# Binding around a loop proline in a CheW-like protein

A proline in a surface loop is the landmark of this site on a bacterial CheW-like domain-containing protein. Its ring offers a small, rigid, nonpolar surface, and two helices of a 76-residue minibinder meet around it.

Target sequence: MNRFRIPSEDSDVADAEITSPAAALQPLHPFDVLLQLEQRIRERAPVEAAGMQLSEIRGRLALRLSSWNLLFSMDDVAEIIPVPRNITRVPGVKRWLLGIANLRGKVISVSDLRDFLIERPTQRLPGSQIVVVRAGDWDYGLMVDEIVGMRHFGPQHRTPSLDAVEANLRPYVIEAFLNDNQHWLAFNTGKLLADPRFLNAAN

Starting binder sequence: SINFFDNADSVPITLSFMVNRLGMSPARARRTYEAYLRREARRFVREHPDLSPDEQVERLARRFGRPEADVRALLA

Computed backbone of the complex, before any changes:
Amino acid sequence: MNRFRIPSEDSDVADAEITSPAAALQPLHPFDVLLQLEQRIRERAPVEAAGMQLSEIRGRLALRLSSWNLLFSMDDVAEIIPVPRNITRVPGVKRWLLGIANLRGKVISVSDLRDFLIERPTQRLPGSQIVVVRAGDWDYGLMVDEIVGMRHFGPQHRTPSLDAVEANLRPYVIEAFLNDNQHWLAFNTGKLLADPRFLNAAN
Amino acid sequence: SINFFDNADSVPITLSFMVNRLGMSPARARRTYEAYLRREARRFVREHPDLSPDEQVERLARRFGRPEADVRALLA
């Protein structure tokens, strides 16, 4: 079965709570309500450089890959699944594309993220799992070494520079945090899924 | 089940993925997949010299979801 389904996840902030009964400001178009809400959110959190993002409110998915501690935005994560026992190989592709798997009738890719980033094939560790991330019409399975859990980071944890981030990660890291003597790297899966090196998996 | 694969049905799914997700032409996808099956069949034969040729073909046909005649053609 070759069906790809984008999980229809609600953007909890964008639509459900924004339809305001603006009794004092009638009539309002939905776009005007959204714009007013965005302005009020920014005013309530002026100290946050880009405002408080939904991922900061919900926390971030903390995981380990190689020697790195990574954070994925929960907005981008569809689900977490165990490494499938049988991954179907796809011929004629980069080594880091391990194959495809069936997720409830939907075909997803399964990629070795470590091999993509540092060209060292991963051994499946006992704690390895697949983080399924969304991009447009497709879901992508990213194999990681360990899921740590949910973590929250505030501005006080943010480090001032990304210069120490390794070059193979840097295109995807948007910010970094130091907490409990551990560095955590906010890895933007959107940048990964837009990178031609990742998209062009055919040999 | 999300962890369960039906290997007997995986060939059409894999070819569709190669065409629709990876952007291969249908002809390229078919050639690539058949070359892969040929390599896998020859590896299987080398690794199982204790099986008769008919047993090798039977097992490969079941694994590939293809008729035994197609497997014989791959090995020829």

All structures here are models, and the effects on binding are predicted from those models rather than measured.

The proline is target Pro91. In the starting design, Thr32, Tyr33 and Tyr36 of the binder's second helix surround it, joined by Met18 of the first helix. That first helix also crosses a neighbouring hydrophobic patch, formed by target Val90, Leu97, Ile100 and Val107. Each trial mutates the template, meaning the best design so far, and is judged against it.

## The first helix and the N-terminal loop

Trial 1 combines F5Y and L22F. Binder Phe5, in the N-terminal loop, has no consistent partner, while Leu22 in the first helix grazes target Val90, Val93, Leu97 and Ala201. The pair is predicted to weaken binding greatly. The variant cannot be placed reliably on the target, so there are no new contacts to read. Both mutations add bulk, and either could be responsible.

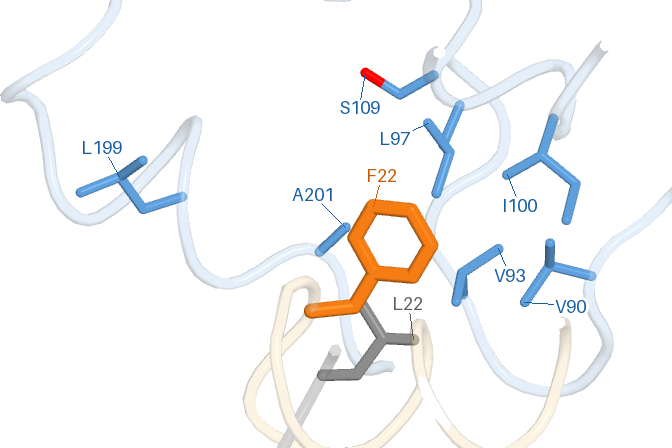
L22F near target Val90, Val93, Leu97 and Ala201, with the old side chain in gray, the new one in orange and target residues in blue. Dashes in these pictures mark polar contacts in a single prediction; the text goes by what most predictions agree on, which may be fewer bonds.

Trial 2 makes N20I, at a first-helix asparagine that brushes target Trp138. The result is a much poorer predicted binder, with no dependable binding geometry. A polar amide may suit this edge of the interface better than a branched hydrocarbon, though so light a contact hardly explains the size of the loss.

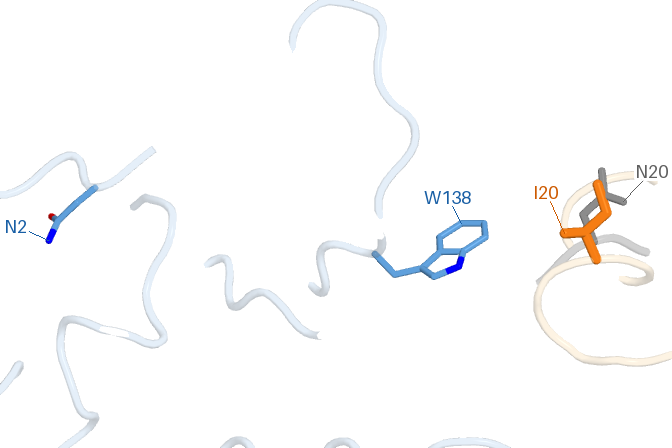
N20I beside target Asn2 and Trp138.

Binder Thr14 rests against target Val90, and trial 3 mutates it with T14V. Predicted binding is essentially unchanged, and the template keeps threonine. Valine meets Val90 as well. The two side chains have nearly the same shape, which suggests that fit matters here more than the hydroxyl does.

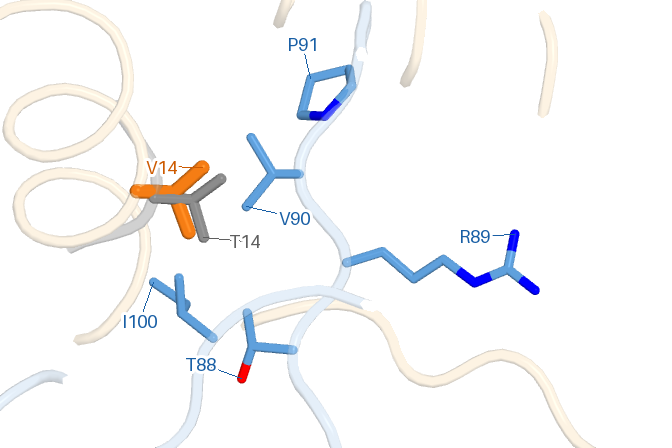
T14V with target Thr88, Val90, Pro91 and Ile100.

In trial 4, F5L accompanies M18Q. Binder Phe5 lacks a regular contact, whereas Met18 lies across target Val90 and Pro91. Together they are predicted to impair binding severely, and no trustworthy complex emerges. Glutamine has roughly methionine's reach but would bring a polar amide to a nonpolar surface. That is a plausible cost, although it cannot be separated from the loss of the phenyl ring.

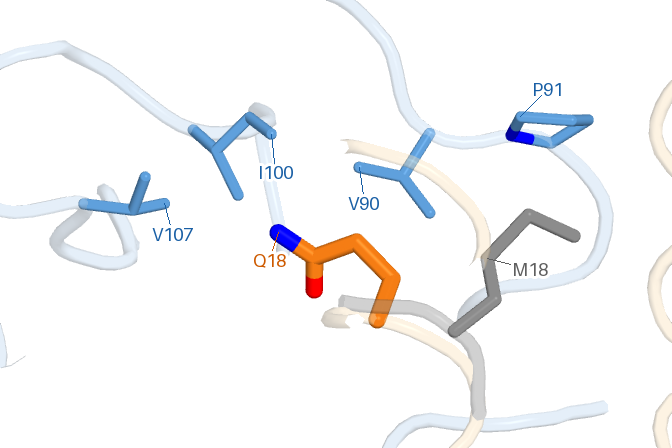
M18Q, with the variant laid onto the template's pose, near target Val90 and Pro91.

Trial 5 pairs I2V with F17N. Binder Ile2 only skims target Asn102, but Phe17 sits among target Val90, Leu97, Ile100 and Ser109. This variant is a far poorer predicted binder, and its position on the target is unresolved. The natural suspect is F17N, since a short amide cannot cover the hydrophobic patch as a ring does, but neither mutation is tested alone.

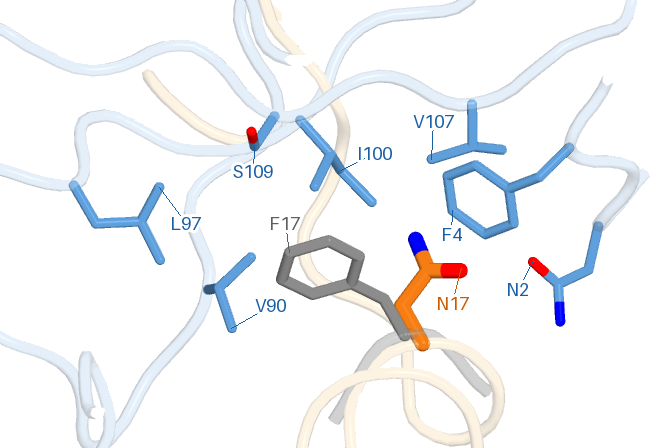
F17N, superposed on the template's pose, among target Val90, Leu97, Ile100 and Ser109.

Trial 6 changes only the loosely engaged binder Phe5, with F5M. The mutation is predicted to weaken binding sharply, leaving no credible docked arrangement. The starting contacts do not explain this. Tyrosine, leucine and methionine at this position all appear in much poorer variants, so the loop may need a plain phenyl ring. It also means that the losses in trials 1 and 4 need not come from L22F or M18Q.

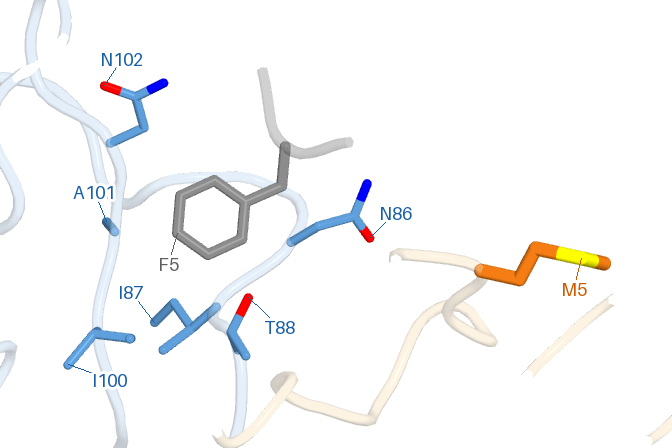
F5M, laid onto the template's pose, near target Thr88, Ile100, Ala101 and Asn102.

Trial 7 introduces I2K, where the binder's isoleucine lightly meets target Asn102. Predicted binding stays about level, and the mutation is not kept. The binder repositions, and lysine finds no lasting partner. A charge is probably tolerated because this end of the chain can turn toward solvent.

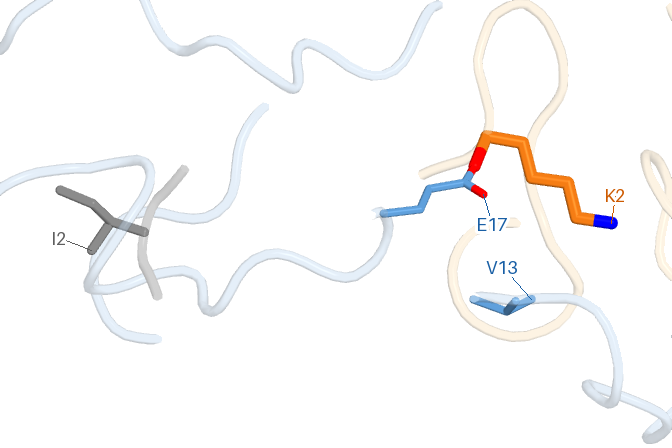
I2K, with the old binder laid onto the new pose, near target Val13 and Glu17.

## Around the Pro91 loop

Trial 8 tests Y36I, replacing a second-helix ring that leans on target Pro91. The variant is a poorer predicted binder. Ile36 reaches both Val90 and Pro91, but the binder settles differently. Its Phe4 gains target Ile100 and Ala101, its Thr14 loses Val90, and its Phe17 exchanges Val90 and Leu97 for Val107. The likely cost is a less well seated first helix, which the added contacts do not make up for.

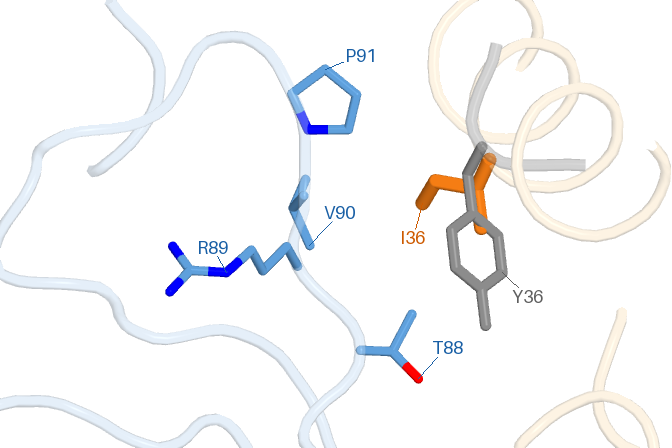
Y36I, with the old binder laid onto the new pose, beside target Val90 and Pro91.

Trial 9 joins I13M to M18Q. Binder Ile13 contacts target Val107, and Met18 covers Val90 and Pro91. The combination is predicted to impair binding heavily, and the modelled placement is too uncertain to interpret. Both variants carrying Gln18 fare badly, consistent with a need for nonpolar contact there, but each has a second mutation that could account for the loss.

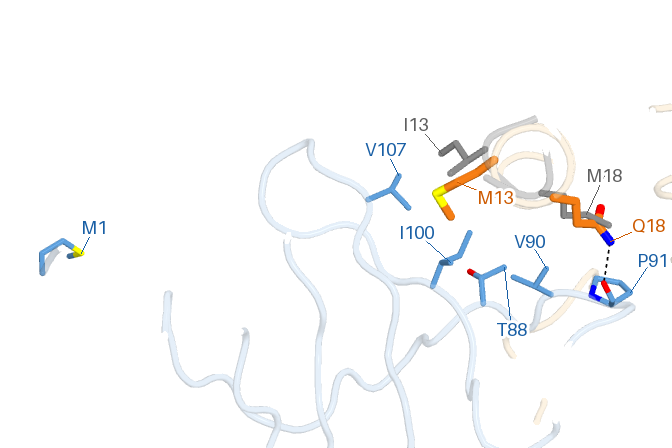
I13M and M18Q with target Val90, Pro91, Ile100 and Val107.

In trial 10, F4L alters a binder loop residue with no persistent target contact. It is predicted neither to strengthen nor to weaken binding appreciably, so the starting design remains the template. Leucine is just as unengaged. Unlike its neighbour at position 5, this ring appears dispensable.

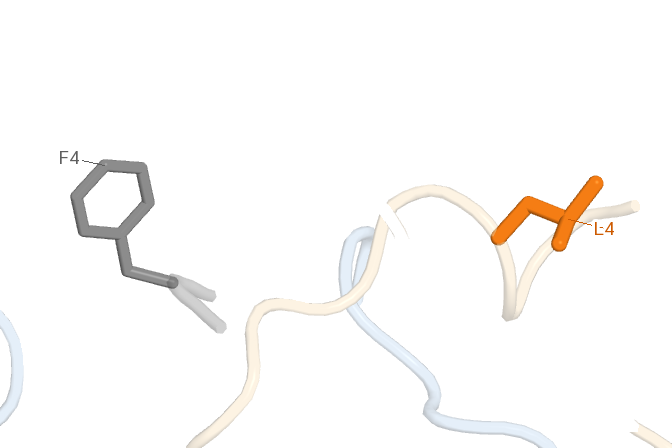
F4L, with the old binder laid onto the new pose and no target residue close enough to draw.

Trial 11 makes S10V in the first helix, where serine just reaches target Thr88. This is predicted to strengthen binding, and the variant becomes the template. Valine's contact with Thr88 is still slight, but the binder moves and its Phe5 now rests against target Val107. The benefit may come from that seating of the loop more than from valine's own contact.

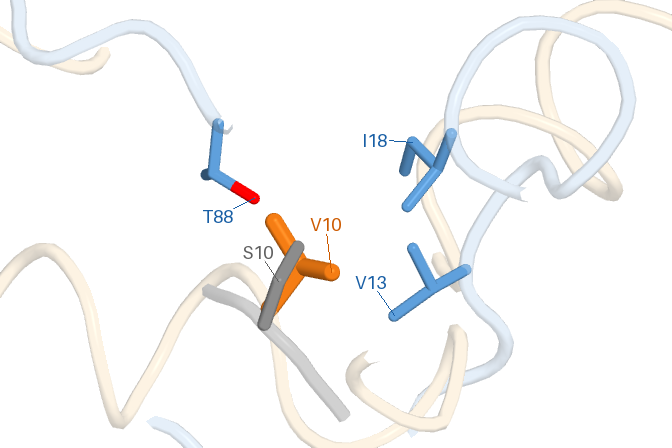
S10V, with the old binder laid onto the new pose, near target Val13, Ile18 and Thr88.

## The second helix and the target's C terminus

Trial 12 adds R28Y and F64Y to the Val10 template. Binder Arg28 hydrogen-bonds to the backbone of the target's last residue, Asn203, while Phe64 in the third helix has no regular contact. Predicted binding hardly changes, and neither mutation is retained. In an adjusted pose, Tyr28 merely grazes Asn203 and Tyr64 stays unengaged. The hydrogen bond seems to be worth little, perhaps because a chain end is mobile and well solvated.

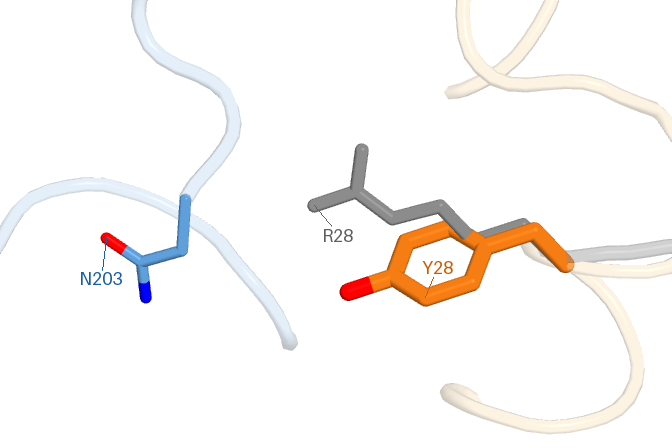
R28Y, with the old binder laid onto the new pose, beside target Asn203.

Trial 13 makes E34T, at a second-helix glutamate without a stable target partner. The variant is a better predicted binder, so Thr34 joins Val10 in the template. The binder's placement changes, yet threonine makes no consistent contact either. Removing a negative charge or altering the helix locally might help, but the contacts offer no explanation.

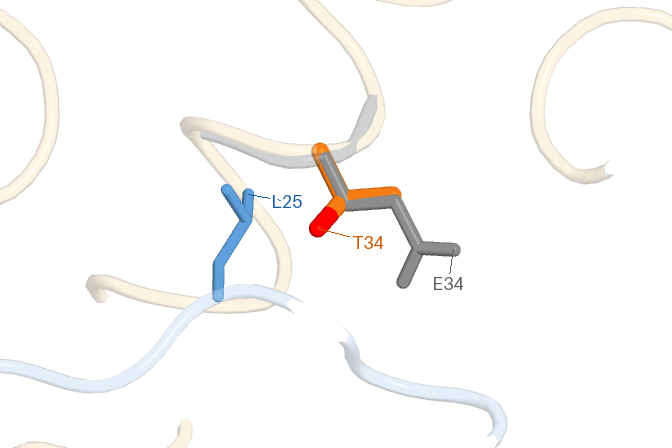
E34T, with the old binder laid onto the new pose, and target Leu25.

## The hydrophobic centre and its rim

Trial 14 changes binder Met18 alone, with M18W, at its seat on target Val90 and Pro91. Tryptophan is predicted to weaken binding drastically, and the complex has no well-defined arrangement. Hydrophobicity alone is apparently not enough. A slender, flexible, nonpolar chain probably fits where a rigid indole cannot, a reading that also agrees with the glutamine variants.

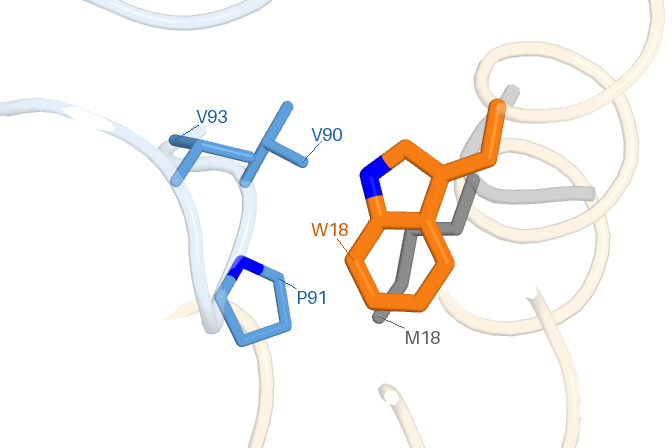
M18W against target Val90, Pro91 and Val93.

Trial 15 places D9W in the first helix, where aspartate has no sustained contact. The mutation is predicted to impair binding. The binder reorients, with Trp9 lying against target Ile18, outside the main site. That new contact may compete with the fit around the hydrophobic patch.

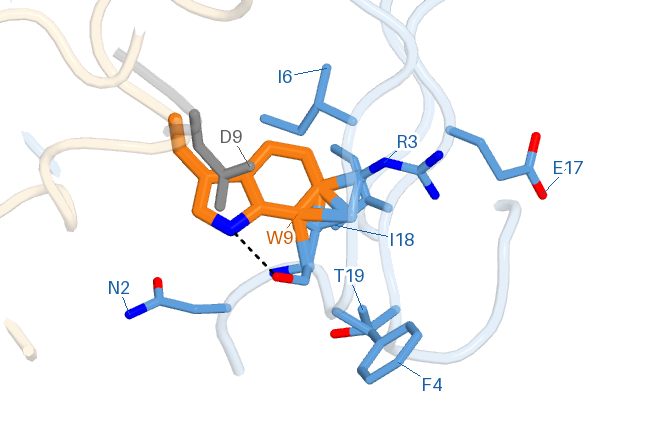
D9W, with the old binder laid onto the new pose, near target Phe4, Ile6, Glu17 and Ile18.

Trial 16 combines F4P and Y33M. In the current template, binder Phe4 makes a backbone hydrogen bond to target Asn102, and Tyr33 sits against Pro91. The pair is predicted to improve binding, and both enter the template. With the binder resettled, Pro4 lightly touches target Asn86 and Asn102, and Met33 keeps the Pro91 contact. Proline may restrain the loop, and methionine may mould more easily to the target's ring, but their contributions cannot be separated.

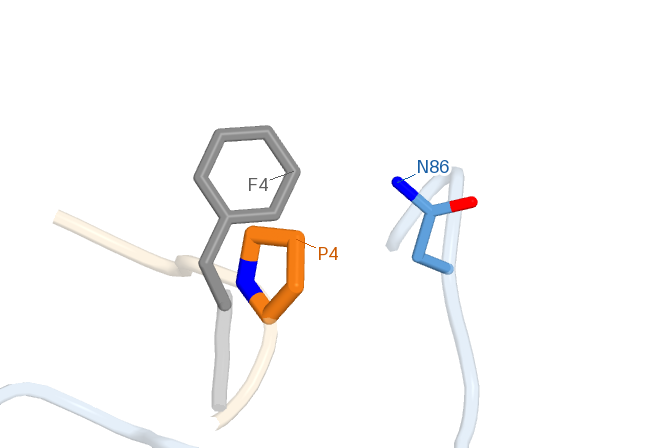
F4P beside target Asn86.

Trial 17 makes R28H, replacing the binder arginine that hydrogen-bonds to the backbone of target Asn203. The variant is a comparable predicted binder, and arginine stays. The binder moves somewhat, and histidine holds no steady partner. As with tyrosine here, losing the bond appears to cost little.

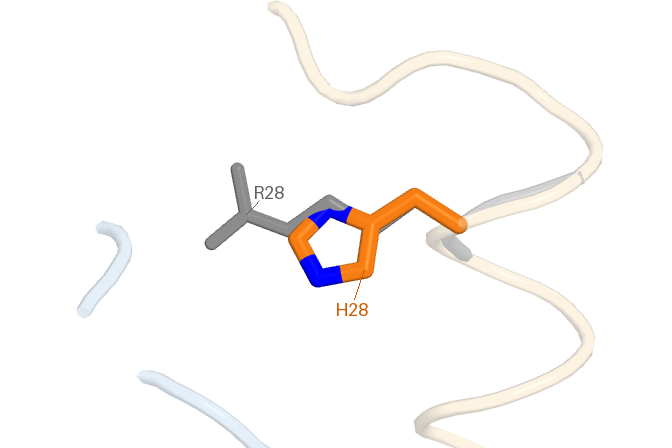
R28H, with the old binder laid onto the new pose and no target residue near enough to draw.

## The interface as a whole

The best design is the template from trial 16, carrying F4P, S10V, Y33M and E34T. It is a far better predicted binder than the start, and its interface is modelled with confidence.

Final binder sequence: SINPFDNADVVPITLSFMVNRLGMSPARARRTMTAYLRREARRFVREHPDLSPDEQVERLARRFGRPEADVRALLA

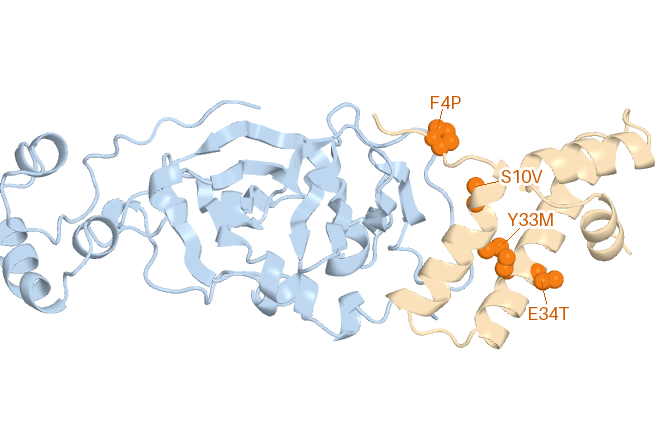
The final complex, with the target in pale blue, the binder in pale orange and side chains that differ from the start as orange spheres.

The binder's N-terminal loop now lies along the target. Its Ser1 and Asn3 form backbone-to-backbone hydrogen bonds with target Arg104 and Asn102, respectively. Its Ile2 meets target Ile81 and Pro84, and its Phe5 nestles among Thr88, Ile100, Ala101, Asn102 and Val107. Farther along the binder, Arg21 lies against target Trp138 and hydrogen-bonds to Tyr140, Leu22 meets Leu97, and Met24 contacts Gly92 and Ala202. None of these binder residues is mutated, so much of the predicted gain may be indirect.

For this target, the predictions favor closely fitted nonpolar side chains over Val90, Pro91 and the adjoining strands. The clearest cases on the binder are a phenyl ring at position 5, a flexible methionine at 18, and tyrosine over isoleucine at 36. Phe17 appears to anchor the hydrophobic patch, though that rests on its contacts and a paired mutation. Position 14 accepts either threonine or valine, and methionine can serve at 33. Around this core, the predictions favor valine at 10, threonine at 34, and proline at 4 together with Met33, while the hydrogen bond from position 28 seems optional.

They disfavor tryptophan at 9 or 18, isoleucine in place of Asn20 and, less certainly, polar amides at 17 and 18. An added contact is best judged by what happens to the rest of the interface, especially whether the first helix stays seated on target Val90 and Leu97.